Biochemist: This site mixes greasy side chains with charged and amide groups, so a binder has to cover the former without stranding the latter. The target is Mycoplasma transcription antitermination protein NusB, and the binder is a nanobody, numbered sequentially along its chain.

Target: METSSSAIWKRRVSVVQVIYSELITDQDFSKIDLSDQRDNWIDFENKIFDNYLNNKHKYISLVESYLKSNWSLERLNTLCASILLEAISEFYVFKTPVKVLITESVKTAKNYCDENEYRIVNRVLEDFLKNEAVNT

Starting binder: EVQLVESGGGLVQPGGSLRLSCTTSTSLSRGSIMGWYRQAPGKQRELVASILILDLKFYADSMKGRFTISRDNARNTVFLEMNNLTTEDTAVYYCNATRFRTLGRRRDYWGQGTQVTVSS

The predicted pose of the binder on its target:
Amino acid sequence: METSSSAIWKRRVSVVQVIYSELITDQDFSKIDLSDQRDNWIDFENKIFDNYLNNKHKYISLVESYLKSNWSLERLNTLCASILLEAISEFYVFKTPVKVLITESVKTAKNYCDENEYRIVNRVLEDFLKNEAVNT
Amino acid sequence: EVQLVESGGGLVQPGGSLRLSCTTSTSLSRGSIMGWYRQAPGKQRELVASILILDLKFYADSMKGRFTISRDNARNTVFLEMNNLTTEDTAVYYCNATRFRTLGRRRDYWGQGTQVTVSS
Repeated sequence: METSSSAIWKRRVSVVQVIYSELITDQDFSKIDLSDQRDNWIDFENKIFDNYLNNKHKYISLVESYLKSNWSLERLNTLCASILLEAISEFYVFKTPVKVLITESVKTAKNYCDENEYRIVNRVLEDFLKNEAVNT
Repeated sequence: EVQLVESGGGLVQPGGSLRLSCTTSTSLSRGSIMGWYRQAPGKQRELVASILILDLKFYADSMKGRFTISRDNARNTVFLEMNNLTTEDTAVYYCNATRFRTLGRRRDYWGQGTQVTVSS
């Protein structure tokens, strides 16, 4: 179980880094051959990433709605933005339990982002998932 | 200030191989996008390969299968292995480091370039 959980975390990180790559290049990855980057992906990663691509602007708007009023996604740490976008997409595809989604996303932020930035990931996901539960 | 130094260029026959190195003056390798670009005389600089966090790699279509980008974080070095070279690969090759903290605070750093010449 613990090994399976660690394996799934690494699959999330794999999706995060491809989202990150799209954000920093400002290219439309739905039109680019990513077969090399997706070589070891299974249904999990593929569905999360494809859903992100189909809903990118919507999910960016969602993230921005939880930031300070004068902030856009471009002011957020780009890797933290990518973590949030993966998490939102995963939620809509798989309804991953709230506790799991927050714990795994904060774990990624702690490994790759600055100290204060993982707290932003935690806060935004808590608020998003709280609001999503109310609407359902 | 970030400085990048390329090495490993030179003259090689068609079908040959070369390994380019790019050493950075600071530990940028995991926090930056590292890339190789080239510029042939009279042409625009073009991407050859890039390597991102967690070593995710991208190659221009014409380089796939022939070129390999990699990094050694302990040495602050990025490599480009070039195989099956043709005269079309003759160019000055530049190392690039792109630092993002946010999309609005992008910075690019360039090396001086190293000449690769493929000639019989």

Structural biologist: All structures and binding effects here come from prediction, not from laboratory measurement. Each candidate is compared with the parent sequence, the best design so far.

Biochemist: Take L54F + G104A. In CDR2, Leu54 packs against target Val13, Gln17 and Tyr112; in CDR3, Gly104 grazes target Glu74. Does this variant hold on more tightly?

Structural biologist: Seemingly not; its predicted grip stays similar, so the parent stands. Phe54 loses Val13, while Ala104 adds packing and a backbone hydrogen bond with Glu74. These may offset each other.

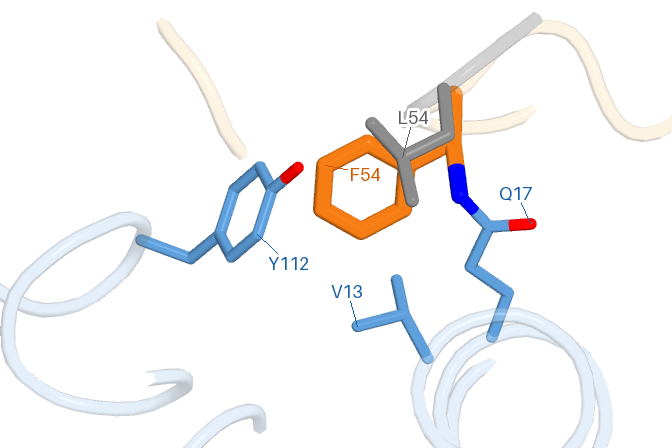
L54F with target Val13, Gln17 and Tyr112; in close-ups, old side chains are gray, new ones orange and target residues blue. Dashes in these pictures mark polar contacts in a single prediction; some don't hold up in repeat predictions, and the text doesn't count them.

Biochemist: In CDR2, Leu52 rests on target Ser21, and Leu56 on target Gln17, Val18 and Gln37. Gain, loss or no change from L52G + L56M?

Structural biologist: A predicted loss, with no reliable docking arrangement. Glycine removes a side chain and methionine is more flexible than leucine, so either could loosen the packing.

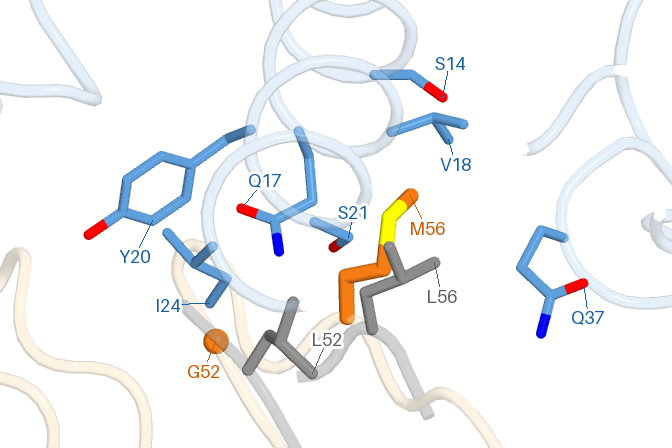
L52G + L56M with target Gln17, Val18, Ser21 and Gln37.

Biochemist: In CDR3, Phe100 touches target Ile24. Leu103 sits against target Leu23, Ile24, Glu74 and Thr78, its backbone hydrogen-bonding to the last two. Is binding enhanced by F100R + L103F?

Structural biologist: No, it is essentially unaltered in the prediction. Arg100 keeps Ile24 and hydrogen-bonds to it and Thr78. Phe103 contacts target Leu23, Ile60 and Leu73 but loses leucine's hydrogen bonds. The loop appears to trade one fit for another.

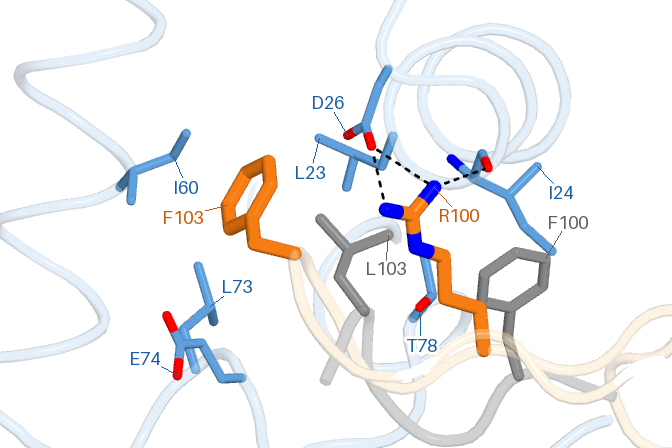
F100R + L103F with target Leu23, Ile24, Ile60, Leu73 and Thr78, the old binder overlaid on the new pose.

Biochemist: CDR2's Ile53 contacts target Gln17, Tyr20 and Leu79, and Leu103 lies by target Leu23 and Ile24. True or false: I53Q + L103R weakens binding.

Structural biologist: True, it is predicted to weaken, and its placement becomes uncertain. Both substitutions bring polar groups to largely greasy surfaces, probably shedding water without adequate compensation.

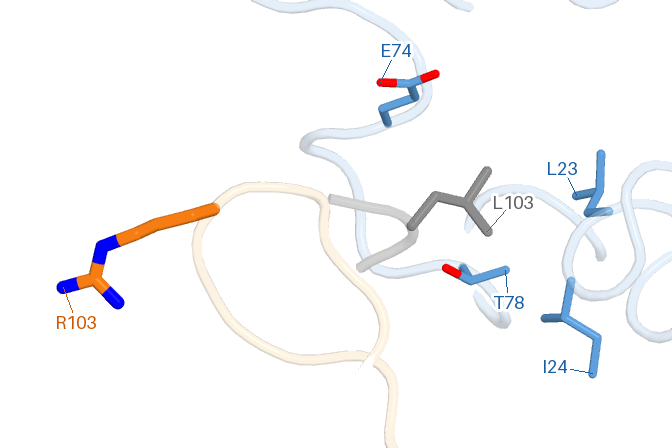
L103R with target Leu23, Ile24, Glu74 and Thr78, the variant overlaid on the parent's pose.

Biochemist: CDR1's Ile33 touches target Ile24. CDR3's Arg101 makes a salt bridge with target Asp114 and a backbone hydrogen bond with target Thr78. Does I33L + R101P grip more tightly?

Structural biologist: Seemingly yes; predicted binding improves, and this becomes the parent sequence. Leu33 keeps Ile24. Pro101 gives up the salt bridge but retains the Thr78 bond and adds one to target Asn77, while binder Phe100's backbone also bonds to Thr78. Proline may hold the loop in a useful shape, though Leu33 could contribute.

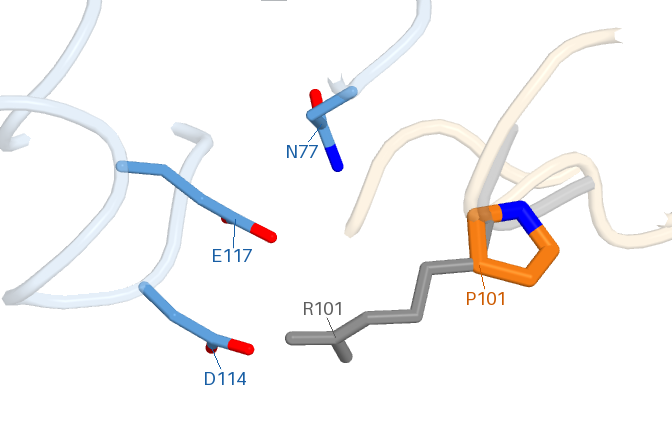
R101P with target Asn77, Asp114 and Glu117.

Biochemist: In this parent, CDR1's Arg30 pairs with target Asp114, and Leu52 rests on target Tyr20. Gain, loss or no change from R30N + L52I?

Structural biologist: No real predicted change, so neither is kept. Asn30 only brushes target Tyr112, Ile52 contacts target Gln17, and binder Pro101 loses its Asn77 bond. Arg30's salt bridge seems dispensable.

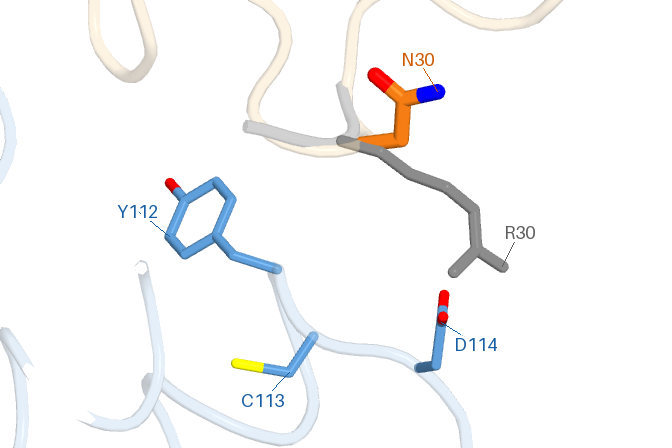
R30N with target Tyr112, Cys113 and Asp114.

Biochemist: Leu56 covers target Gln17, Val18 and Gln37; Leu103 covers target Leu23, Ile24, Glu74 and Thr78. Is binding enhanced by L56S + L103I?

Structural biologist: No, predicted binding is greatly diminished, without a dependable pose. Serine offers little nonpolar surface, and isoleucine branches closer to the backbone than leucine, so either may spoil the fit.

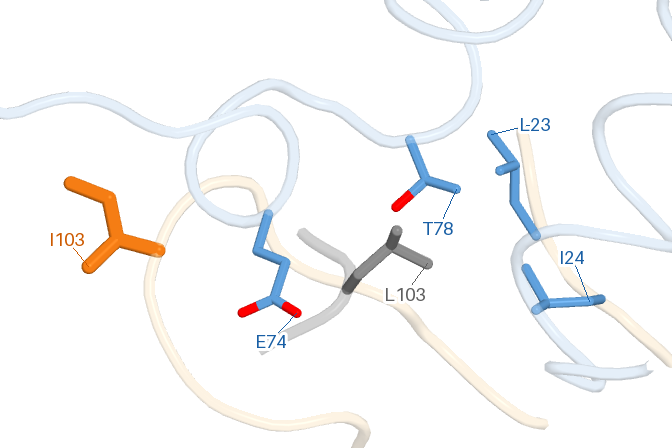
L103I with target Leu23, Ile24, Glu74 and Thr78, the variant overlaid on the parent's pose.

Biochemist: CDR2's Phe58 lies against target Ser21 and Gln37, and Leu56 shares that Gln37 contact. True or false: L56S + F58T makes a weaker binder.

Structural biologist: True, it is computed to be weaker, and no convincing complex emerges. Small hydroxyl side chains probably leave this stretch of the target poorly covered.

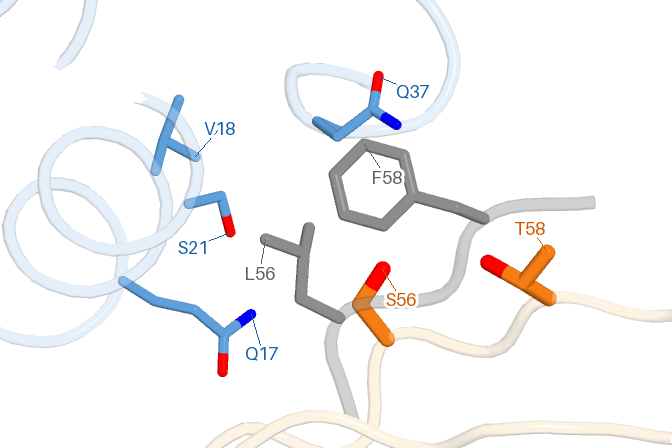
L56S + F58T with target Gln17, Val18, Ser21 and Gln37.

Biochemist: Consider R30K + L52F, again replacing the binder's partners for target Asp114 and Tyr20. Does it hold on more tightly?

Structural biologist: Seemingly yes, by a large predicted margin, making it the new parent sequence. Phe52 spans target Gln17, Tyr20 and Leu79, while Lys30 merely skims target Lys110 through Cys113. CDR2 resettles: Ile53 leaves Gln17 and gains target Val13, and Leu54 gains target Lys10 and Ser14. The ring plausibly fills space that leucine and isoleucine cannot, although its effect is not separated from Lys30's.

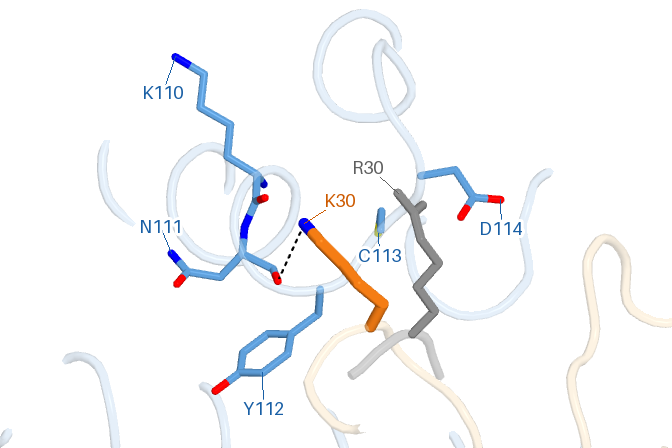
R30K with target Lys110, Asn111, Tyr112, Cys113 and Asp114.

Biochemist: Leu54 now packs against target Lys10, Val13 and Ser14, with a backbone hydrogen bond to target Gln17. Phe58 contacts target Ser21, Phe29 and Gln37. Gain, loss or no change from L54F + F58L?

Structural biologist: A large predicted loss. Phe54 packs only against Gln17, and Leu58 only against target Ile32. Binder Phe52, Ile53 and Leu56 also lose contacts, suggesting that the whole loop is displaced.

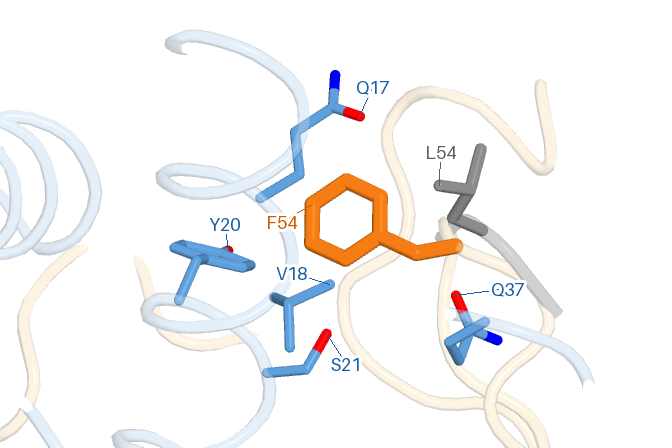
L54F with target Gln17, Val18, Tyr20 and Ser21, the old binder overlaid on the new pose.

Biochemist: Is binding enhanced by L56I + F58L, where the old residues cover target Gln17, Val18, Ser21, Phe29 and Gln37?

Structural biologist: No, it is sharply diminished in the prediction, with no trustworthy placement. Both replacements remain hydrophobic, so shape and reach probably matter as well as greasiness.

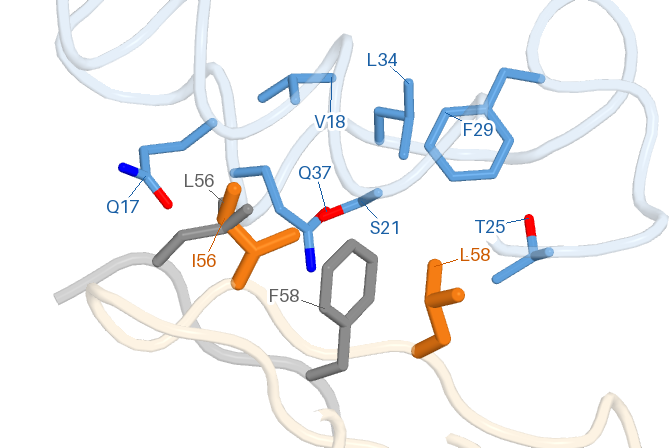
L56I + F58L with target Gln17, Val18, Ser21, Phe29 and Gln37.

Biochemist: Phe58 meets target Ser21, Phe29 and Gln37, while Gly104 grazes target Glu74. True or false: F58L + G104A weakens binding.

Structural biologist: True, it is predicted to be much weaker. Leu58 finds no stable contact, Ala104 still only grazes Glu74, and binder Leu54 loses target Lys10 and Ser14. The missing ring is the likelier cause, though alanine is not cleared.

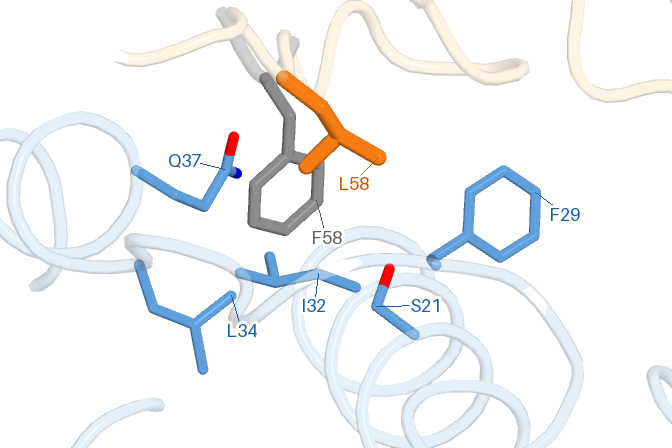
F58L with target Ser21, Phe29, Ile32, Leu34 and Gln37.

Biochemist: Leu54 lies on target Lys10, Val13 and Ser14, whereas CDR3's Thr98 has no consistent contact. Does L54F + T98V grip more tightly?

Structural biologist: Seemingly not; its predicted grip loosens greatly. Val98 makes no consistent contact either. Phe54 keeps Val13 but trades Lys10 and Ser14 for packing on target Gln17 and Tyr112, and binder Phe52 loses target Leu79. A ring at 54, tolerated earlier, may disrupt the arrangement that accompanies Phe52.

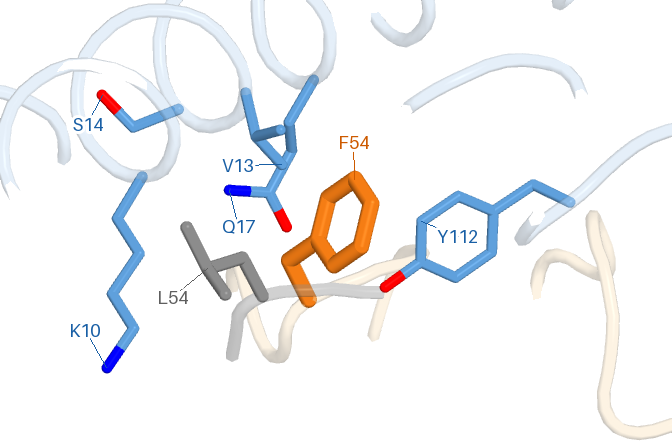
L54F with target Lys10, Val13, Ser14, Gln17 and Tyr112.

Biochemist: Pro101's backbone bonds to target Asn77, and Leu54's to target Gln17. Gain, loss or no change from L54F + P101I?

Structural biologist: A large computed loss. Both bonds disappear, although Ile101 makes a backbone bond with target Thr78. Phe54 again turns toward target Tyr112, and binder Phe52 leaves Gln17 and Leu79. That recurring shift makes proline's own contribution hard to judge.

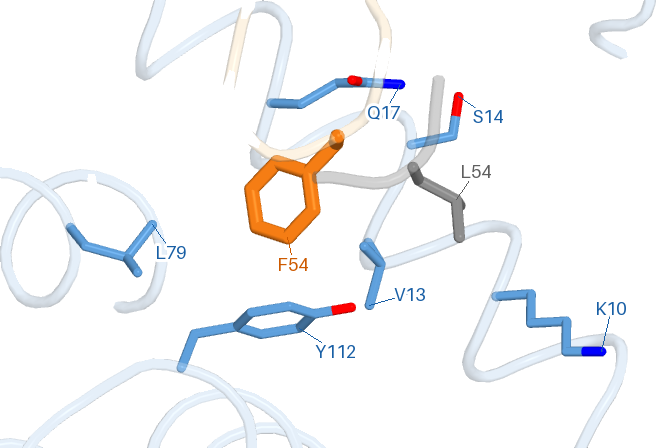
L54F with target Lys10, Val13, Ser14, Gln17 and Tyr112.

Biochemist: Phe100 packs against target Ile24 and Thr78, and Leu54 against target Lys10, Val13 and Ser14. Is binding enhanced by L54F + F100K?

Structural biologist: No, predicted binding is greatly diminished. Lys100 keeps Ile24 and forms a salt bridge with target Asp26, but Phe54 abandons Lys10 and Ser14, and binder Arg99 loses its pairing with target Asp114. The new charge pair apparently cannot compensate.

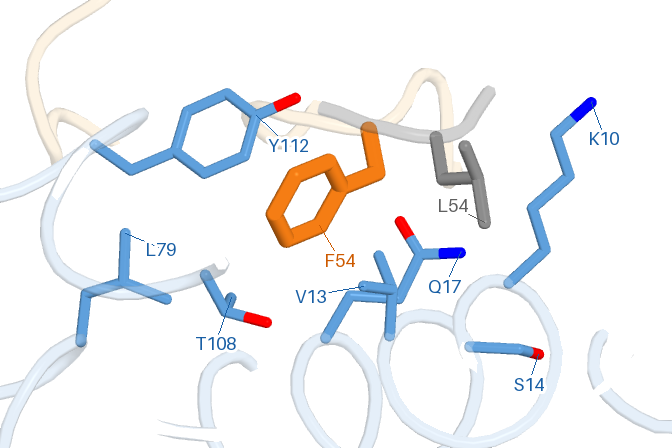
L54F with target Lys10, Val13, Ser14, Gln17 and Tyr112.

Biochemist: CDR3's Arg105 has no lasting target contact, and Leu54 has those same partners. True or false: L54F + R105S weakens binding.

Structural biologist: True, it is modelled as far weaker. Ser105 also stays clear of the target. Phe54 contacts target Val13, Gln17, Leu79 and Tyr112, while binder Phe52 loses Gln17 and Leu79. The two rings may compete for the same surface.

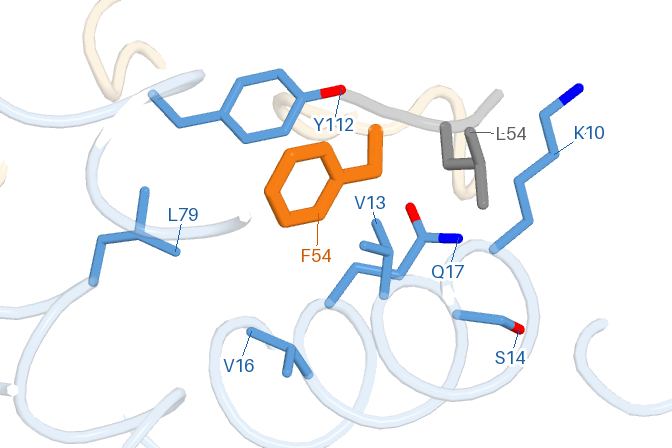
L54F with target Val13, Gln17, Leu79 and Tyr112.

Biochemist: With Phe100 on target Ile24 and Thr78, and Gly104 brushing target Glu74, does F100K + G104A hold on more tightly?

Structural biologist: Seemingly not; its predicted grip is much looser. Lys100 retains both partners, pairs with target Asp26 and hydrogen-bonds to target Leu23's backbone. Ala104 has no stable contact, binder Leu103 loses Ile24, and binder Leu54 loses target Ser14. Lost packing may matter, but the contacts do not fully explain so large a drop.

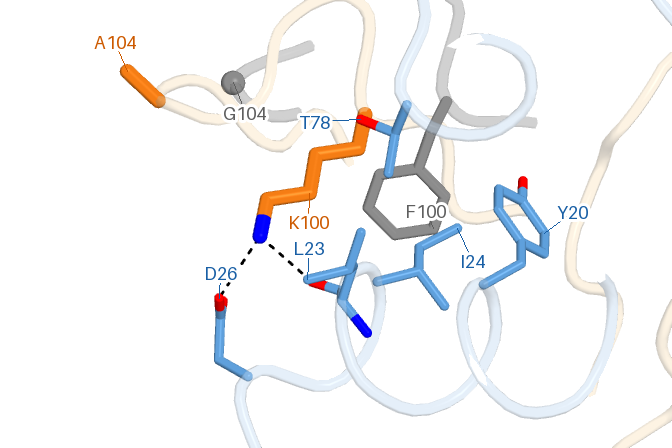
F100K + G104A with target Leu23, Ile24, Asp26 and Thr78.

Biochemist: In CDR1, Lys30 skims target Lys110 through Cys113, and Leu33 just reaches target Ile24. Gain, loss or no change from K30L + L33Q?

Structural biologist: A large predicted loss. Leu30 packs against Tyr112, and Gln33 still brushes Ile24. However, binder Phe52, Ile53 and Leu54 lose target Leu79, Val13 and Lys10, respectively. CDR1 may help position CDR2 despite making little contact itself.

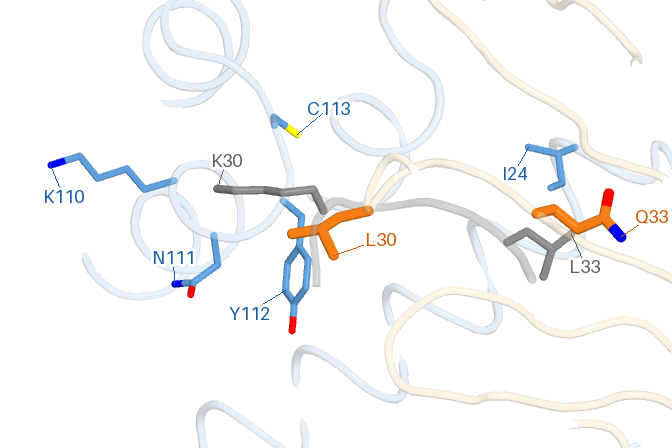
K30L + L33Q with target Ile24, Lys110, Asn111, Tyr112 and Cys113.

Biochemist: Which design comes out best?

Structural biologist: The one carrying R30K + I33L + L52F + R101P. It is predicted to bind far better than the start, with a confidently modelled interface.

Final binder: EVQLVESGGGLVQPGGSLRLSCTTSTSLSKGSLMGWYRQAPGKQRELVASIFILDLKFYADSMKGRFTISRDNARNTVFLEMNNLTTEDTAVYYCNATRFPTLGRRRDYWGQGTQVTVSS

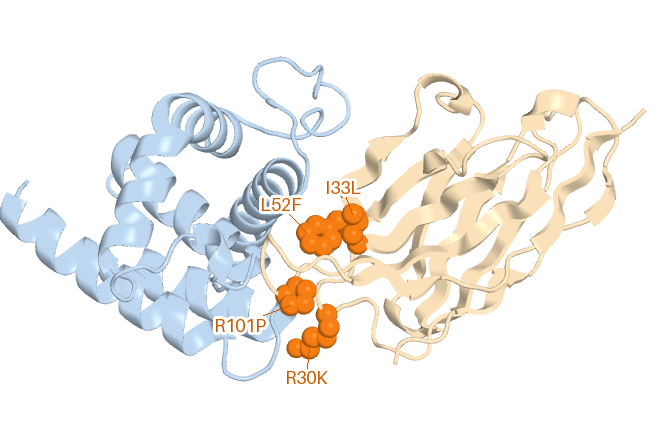
The final complex, with the target pale blue, the binder pale orange and side chains differing from the start as orange spheres.

Biochemist: What does this target want from a binder?

Structural biologist: The predictions favor closely fitted hydrophobic side chains supported by backbone hydrogen bonds. In CDR2, that means Phe52 over target Gln17, Tyr20 and Leu79; Ile53 against Val13 and Tyr112; Leu54 against Lys10, Val13 and Ser14; Leu56 against Gln17, Val18 and Gln37; and Phe58 against Ser21, Phe29 and Gln37.

In CDR3, they favor Phe100 and Leu103 around target Ile24, both backbone-bonded to target Thr78, with Pro101 bonding to target Asn77 and Arg99 pairing with target Asp114. Lys30 and Leu33 may support the fit from CDR1.

They discourage a ring at binder position 54 alongside Phe52, smaller residues at 58, replacing Leu56, and lysine at 100, even with its extra salt bridge. Because substitutions come in pairs, each individual preference remains an inference.